# Fitting a nanobody to the helices of an ANR regulator

How do you grip a surface that is both greasy and charged? Our site, on an ANR family transcriptional regulator from Aeromonas enteropelogenes, is a helical patch where tryptophans lie among arginines and lysines. A binder has to cover hydrophobic surface without stranding the charges beside it away from water.

Everything said here about structures and binding comes from computation, not measurement.

The target: MNFSKKVNPNGYRALSDRAVKLERNGEYSAASDMWQRAQLVAKDIRNREWARARKVWCRNKANKVLAADMQAQSQAAPRGCK

The starting nanobody (VHH): QVQLVESGGGLVQAGGSLRLSCAASGSISNLFFMGWYRQAPGKERELVAAIGDDGDSPYYADSVKGRFTISRDNAKNTVYLQMNSLKPEDTAVYYCAANDGTGVADYWGQGTQVTVSS

Computed backbone of the complex, before any changes:
Amino acid sequence: MNFSKKVNPNGYRALSDRAVKLERNGEYSAASDMWQRAQLVAKDIRNREWARARKVWCRNKANKVLAADMQAQSQAAPRGCK
Amino acid sequence: QVQLVESGGGLVQAGGSLRLSCAASGSISNLFFMGWYRQAPGKERELVAAIGDDGDSPYYADSVKGRFTISRDNAKNTVYLQMNSLKPEDTAVYYCAANDGTGVADYWGQGTQVTVSS
Repeated sequence: MNFSKKVNPNGYRALSDRAVKLERNGEYSAASDMWQRAQLVAKDIRNREWARARKVWCRNKANKVLAADMQAQSQAAPRGCK
Repeated sequence: QVQLVESGGGLVQAGGSLRLSCAASGSISNLFFMGWYRQAPGKERELVAAIGDDGDSPYYADSVKGRFTISRDNAKNTVYLQMNSLKPEDTAVYYCAANDGTGVADYWGQGTQVTVSS
């Protein structure tokens, strides 16, 4: 049984699949980083542009989550210091 | 198996408008990211616009920002590209593309010709 050579774990399809899984888990910052990695290895311009668009989308989603967390943190416990 | 069928292409004068539709059909109902590519003769296929399944934060190429609007109707598994203020350089075959949310399958339509005359 030989499955290992069917998938290049650093290839575009492997990275884009991992990015989609991260999105579905709500891990948008990690997904955005994964789309950036996919963009960098894409040899086909259509895939490169697809990954760039998806990376931006994930970054915007991650920023929305971060802003909501910081607002909740500042309301629940005023920040003292380091 | 997923099939993408484009419609709405045609001939239009510069400054005019066209609306492209791409209907998805088949056994896969969860298309998570859909978009439009175009290819002019002798050029590489370029991504024009893309939209996620939530319809939020669509992507546009710089050359079409402010003129093109992408939208989708998830109940119909259909994505639309409203093209306004068309220019001769928009002349191309426009292809619908999608992945099914696992990132492993690329689906492409047959393409629809858009011709903008000056």

Residues are numbered sequentially along each chain, without an antibody numbering scheme. Each design is compared with the parent sequence, meaning the best one so far. The first parent is the starting nanobody, which has no reliable predicted placement on the target.

## 1. Y59I and T102S

If you make Y59I and T102S in this binder, predicted binding to the target goes up. A binding mode emerges, with I59 in CDR2 resting against the target's A53, V56 and W57, and S102 in CDR3 grazing its R13, D17, V20 and R54. A branched hydrocarbon plausibly suits that first, nonpolar patch, though either mutation could be responsible. This becomes the parent sequence.

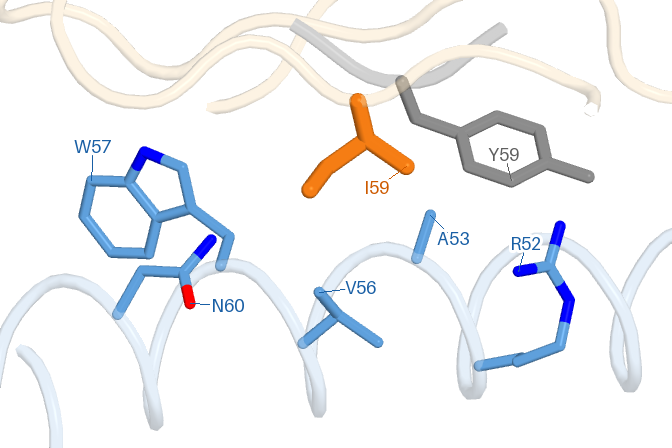
Y59I beside the target's A53, V56 and W57, with the old side chain gray, the new one orange and target residues blue. In every panel, a dashed line is a polar contact in that particular model; only those that persist from model to model count as bonds in the text.

## 2. N99P and V104G

Looking at N99P and V104G, both in CDR3, the predicted binding verdict is favorable. N99 only brushes the target's W50 and R54, whereas proline sits firmly against W50. G104 trades valine's close contact with the target's Y12 and R13 for glancing ones, and the binder's F32 leaves target R54. Proline's ring against tryptophan may outweigh those losses, or glycine may help the loop turn. Both mutations carry forward.

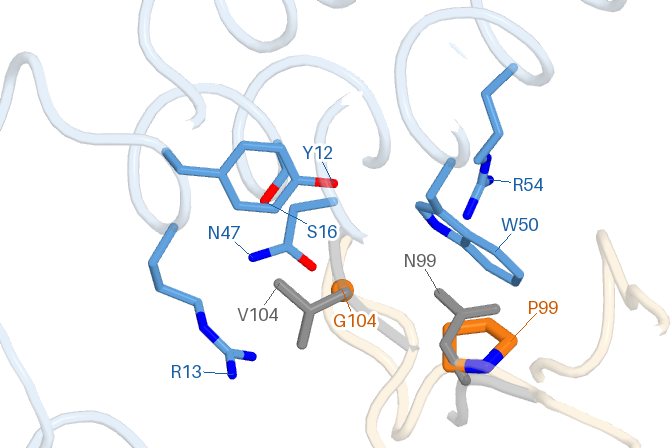
N99P and V104G near the target's Y12, R13, W50 and R54.

## 3. G103P

G103P, applied to this binder, yields a much looser predicted binder of the target. In the parent, this CDR3 glycine hydrogen-bonds through its backbone to the target's W50; with proline, no dependable complex emerges. Proline lacks a backbone NH and cannot adopt many of glycine's angles, and either could explain the loss. G103 stays.

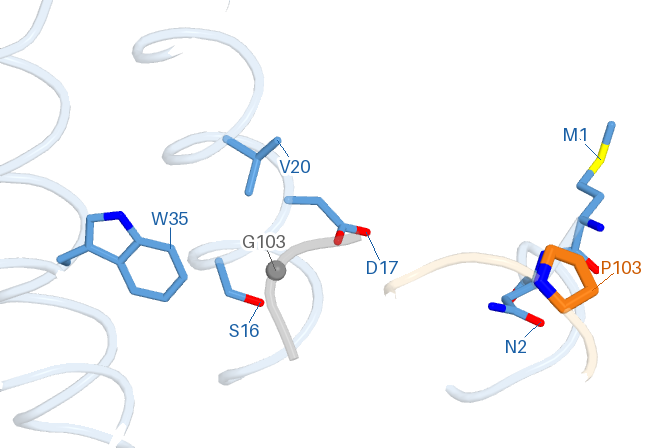
G103P, with the variant overlaid on the parent's pose, near the target's S16, D17, V20 and W35.

## 4. F32W and G35Y

Due to F32W and G35Y in CDR1, the modelled interaction is severely undermined. The parent's F32 leans on the target's R24, and its G35 just reaches target W50. The variant has no trustworthy placement. Both mutations add bulk, so crowding is a reasonable guess, especially where tyrosine replaces glycine. Neither is kept.

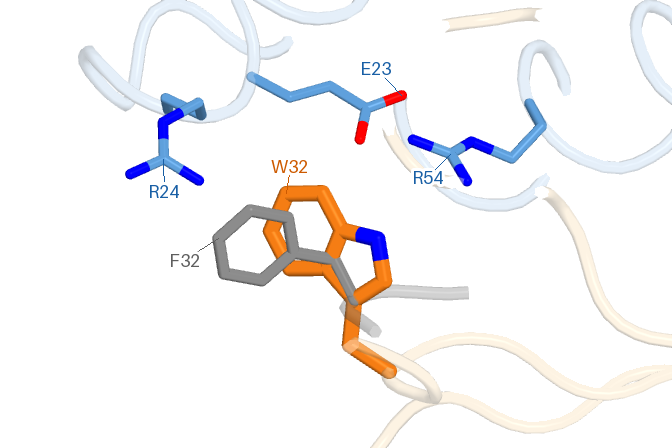
F32W beside the target's E23, R24 and R54.

## 5. F33P and P99V

If you make F33P and P99V, predicted binding drops sharply. F33 in CDR1 normally nestles among the target's W50, A53, R54 and W57, while P99 also covers W50. Removing both rings probably strips away much of the hydrophobic fit, and the binding mode becomes uncertain. The parent sequence stands.

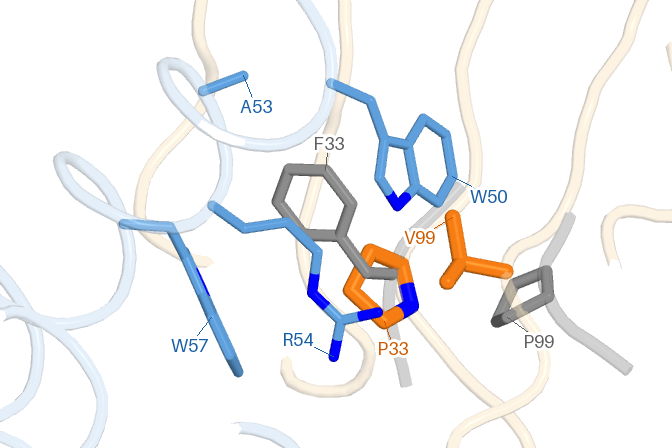
F33P and P99V, with the variant overlaid on the parent's pose, beside the target's W50, A53, R54 and W57.

## 6. A50L and D54E

For A50L and D54E in CDR2, the computed verdict is strongly unfavorable. The parent's A50 lightly touches the target's A53, and its D54 forms salt bridges with target K61 and K64. The variant finds no convincing position. Leucine may be too large here, or glutamate's extra carbon may misplace the charge. Both are dropped.

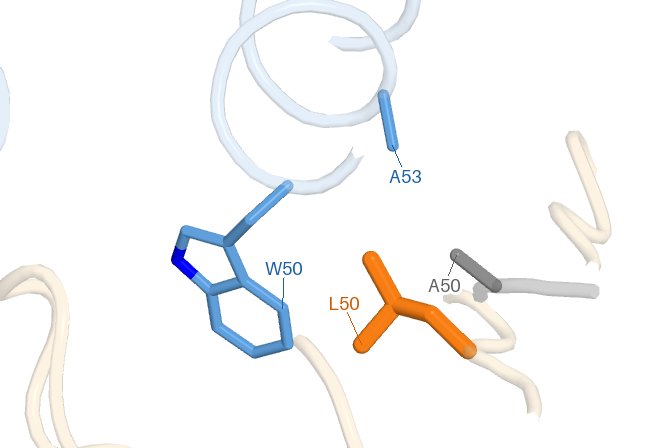
A50L near the target's W50 and A53.

## 7. A105I

A105I yields a tighter predicted binder of the target. Alanine at this CDR3 position already lies against the target's W50, and isoleucine keeps that partner. The larger hydrocarbon probably covers the indole ring more fully. As the only mutation, it earns the credit and joins the parent sequence.

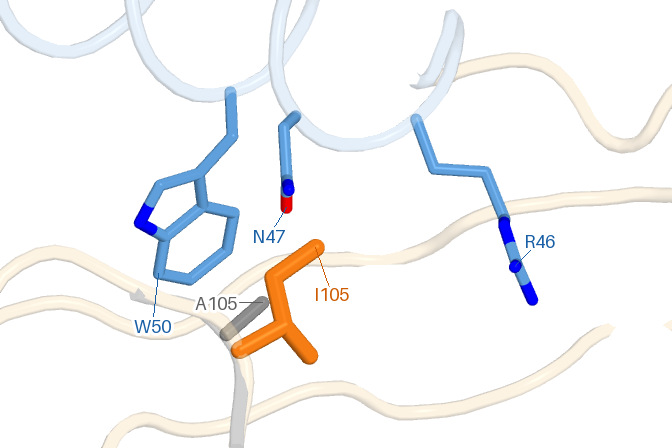
A105I beside the target's R46, N47 and W50.

## 8. F33V and D53E

With F33V and D53E, the predicted interaction is badly weakened, leaving no reliable arrangement of the chains. In the parent, D53 in CDR2 merely skims the target's W57, while F33 spans its W50, A53, R54 and W57. Valine is hydrophobic but perhaps too short to cover that stretch, though glutamate may share the blame. We keep the parent.

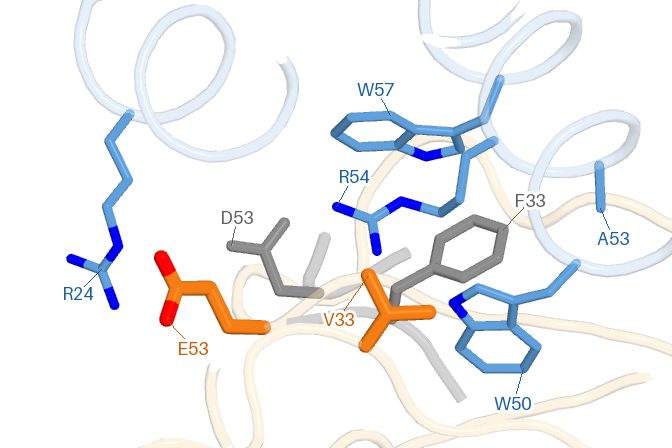
F33V and D53E near the target's R24, W50, A53, R54 and W57.

## 9. S57G

If you make S57G in CDR2, predicted binding stays put. Serine has only faint contact with the target's W57, N60 and K64, and glycine still grazes W57 and N60. The hydroxyl seems to contribute little. The parent sequence is unchanged.

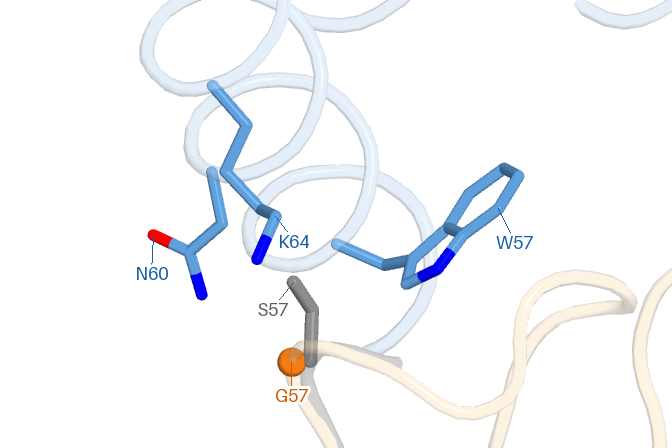
S57G near the target's W57, N60 and K64.

## 10. N30R

Looking at N30R in CDR1, the predicted verdict is neutral. Asparagine just brushes the target's R24, and arginine makes no lasting contact with the target. A positive charge near R24 could repel, but this side chain may simply point into solvent. The mutation is left behind.

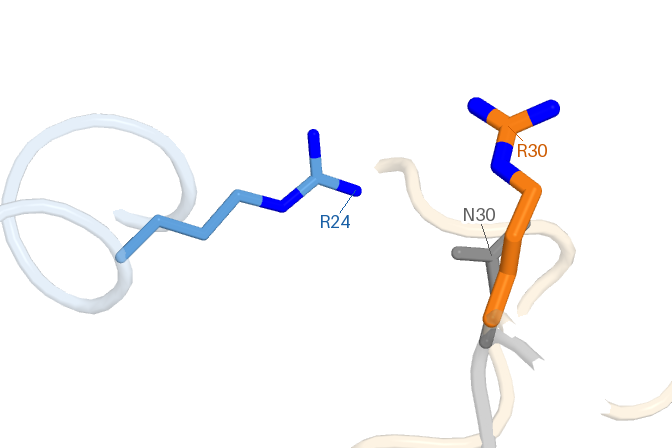
N30R near the target's R24.

## 11. S57G and D106G

S57G and D106G together yield a tighter predicted binder. G57 only skims the target's N60, and CDR3 position 106 makes no persistent target contact before or after. The gains lie elsewhere in CDR3: D100 forms a salt bridge with target R13, and S102 gains a hydrogen bond to R13 and a backbone one to target S16. Meanwhile, G103 loses its backbone bond to target D17.

Since S57G alone is neutral, D106G likely matters, by itself or in combination, perhaps by letting the loop resettle. Both mutations enter the parent sequence.

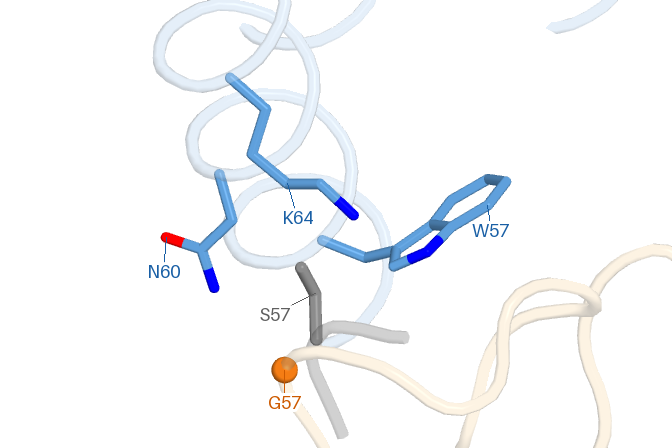
S57G shown with the target's W57, N60 and K64.

## 12. D53N and S102N

Due to D53N and S102N, the modelled interaction is undermined. Position 53 keeps its light contact with the target's W57 and K61. N102 still lies against target D17 but loses serine's hydrogen bonds to R13, S16 and D17. The binder's D100 salt bridge to R13 and G103 backbone bond to R54 also disappear. Asparagine may fit this turn poorly, although the charge lost at 53 could count too. Neither mutation is kept.

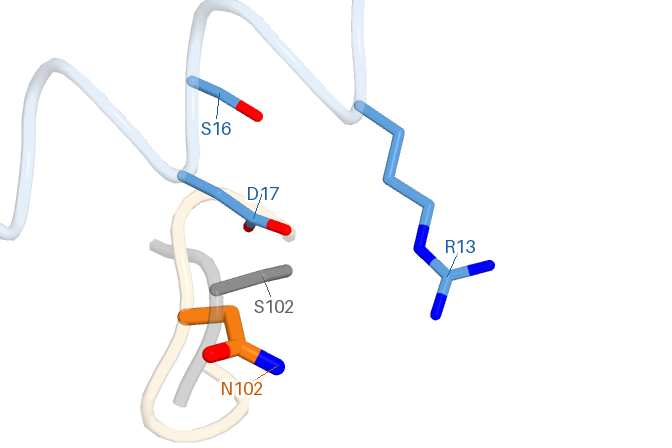
S102N beside the target's R13, S16 and D17.

## 13. D54S and A97V

If you make D54S and A97V, predicted binding goes down. At 54, salt bridges to the target's K61 and K64 give way to a hydrogen bond with K64. V97 in CDR3 presses closer to target W50 than alanine does, and the binder's F32 and G103 gain contacts. However, I59 slips off target W57, and D100 and S102 lose their bonds to target R13. The added packing apparently cannot repay these losses, so the parent stands.

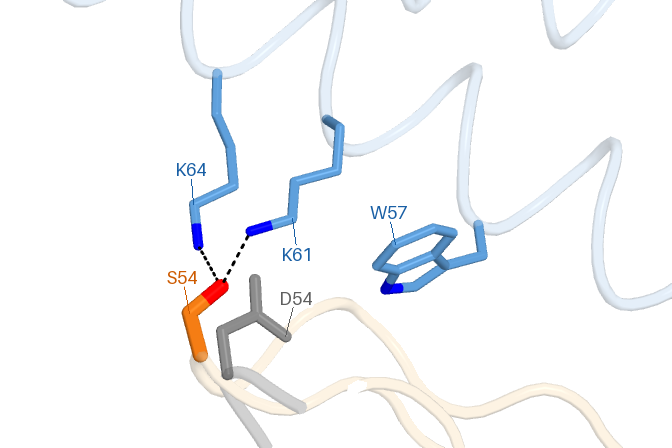
D54S near the target's W57, K61 and K64.

## 14. F33I and I59Y

For F33I and I59Y, the predicted verdict is heavily unfavorable, and the complex no longer takes a dependable shape. In the parent, F33 and I59 share the target's A53 and W57. This design removes the aromatic ring at 33 and restores the starting tyrosine at 59, so it may spoil the fit at either position. Both mutations are discarded.

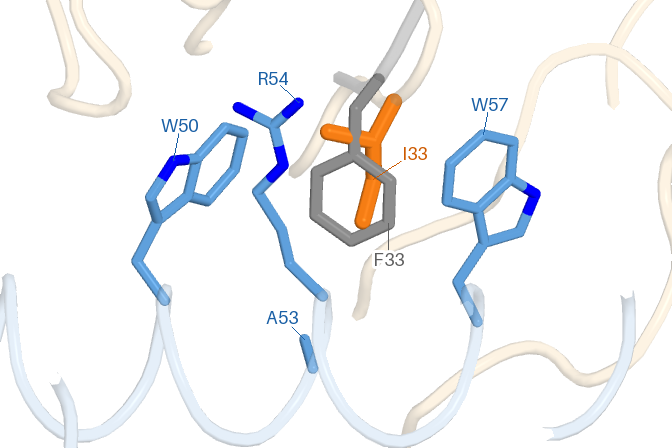
F33I among the target's W50, A53, R54 and W57.

## 15. G57Q and D100E

G57Q and D100E yield a binder predicted to be roughly equivalent to the parent. Glutamine makes fuller contact with the target's N60 than glycine does, and the binder's F32 settles against target R24. In exchange, E100 only grazes target R13, losing aspartate's salt bridge, and S102 loses its hydrogen bond there. The gains and losses may cancel. The parent sequence stays.

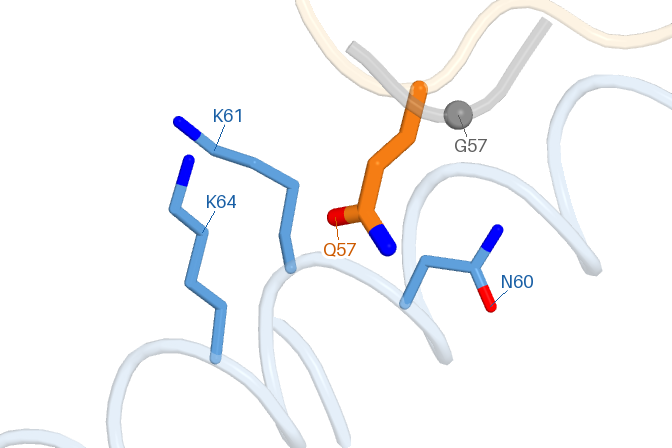
G57Q beside the target's N60, K61 and K64.

## 16. D53S and S102T

With D53S and S102T, the computed interaction is greatly weakened. S53 loses aspartate's slight contact with the target's W57 and K61. T102 retains the backbone bonds to target S16 and D17, but rests against R13 without hydrogen-bonding to it. The binder's D56 gains a backbone bond to target W57. These modest shifts do not readily explain so large a drop. Neither mutation is adopted.

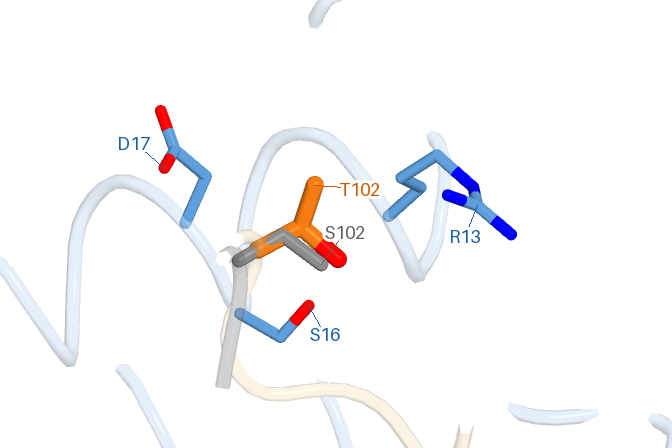
S102T beside the target's R13, S16 and D17.

## What this target wants

The best sequence is design 11, which carries S57G, Y59I, N99P, T102S, V104G, A105I and D106G. It has a confidently modelled interface and is predicted to bind far better than the start.

The final nanobody: QVQLVESGGGLVQAGGSLRLSCAASGSISNLFFMGWYRQAPGKERELVAAIGDDGDGPIYADSVKGRFTISRDNAKNTVYLQMNSLKPEDTAVYYCAAPDGSGGIGYWGQGTQVTVSS

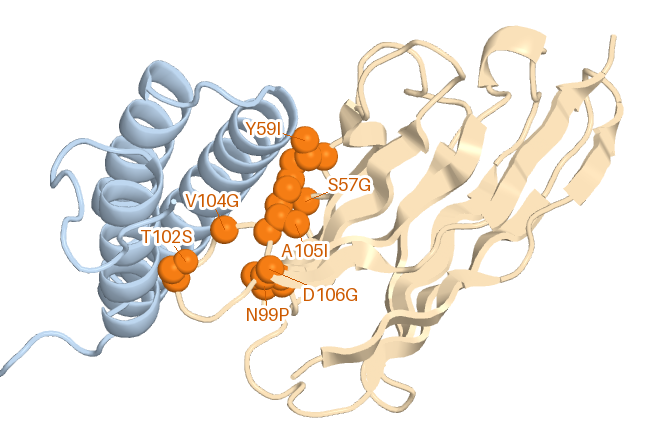
The whole final complex, with the target pale blue, the binder pale orange and side chains that differ from the start as orange spheres.

The predictions favor close hydrophobic cover for the target's W50, A53 and W57: an aromatic F33, a branched I59, and P99 and I105 against W50. The nanobody's framework extends this surface, with Y37, R45 and W108 around target R46, E44 against I45 and L47 against E49, though none of those positions is varied here.

Around that core, they favor acids facing the target's positive charges: D54 with K61 and K64, D56 with K64, and D100 with R13, although that last bridge can be traded away. In CDR3, they favor a small S102 and a flexible G103, whose hydrogen bonds reach the target's R13, S16, D17, W50 and R54. Glycines at 104 and 106 may help the loop sit there. Binder positions 30 and 57 look tolerant.

The clearest thing to avoid is proline at 103. Designs that replace F33, D53 or D54, enlarge S102, or add bulk at binder positions 32, 35 or 50 are also predicted to bind worse. Each of those mutations comes with a partner, so its individual cost remains uncertain.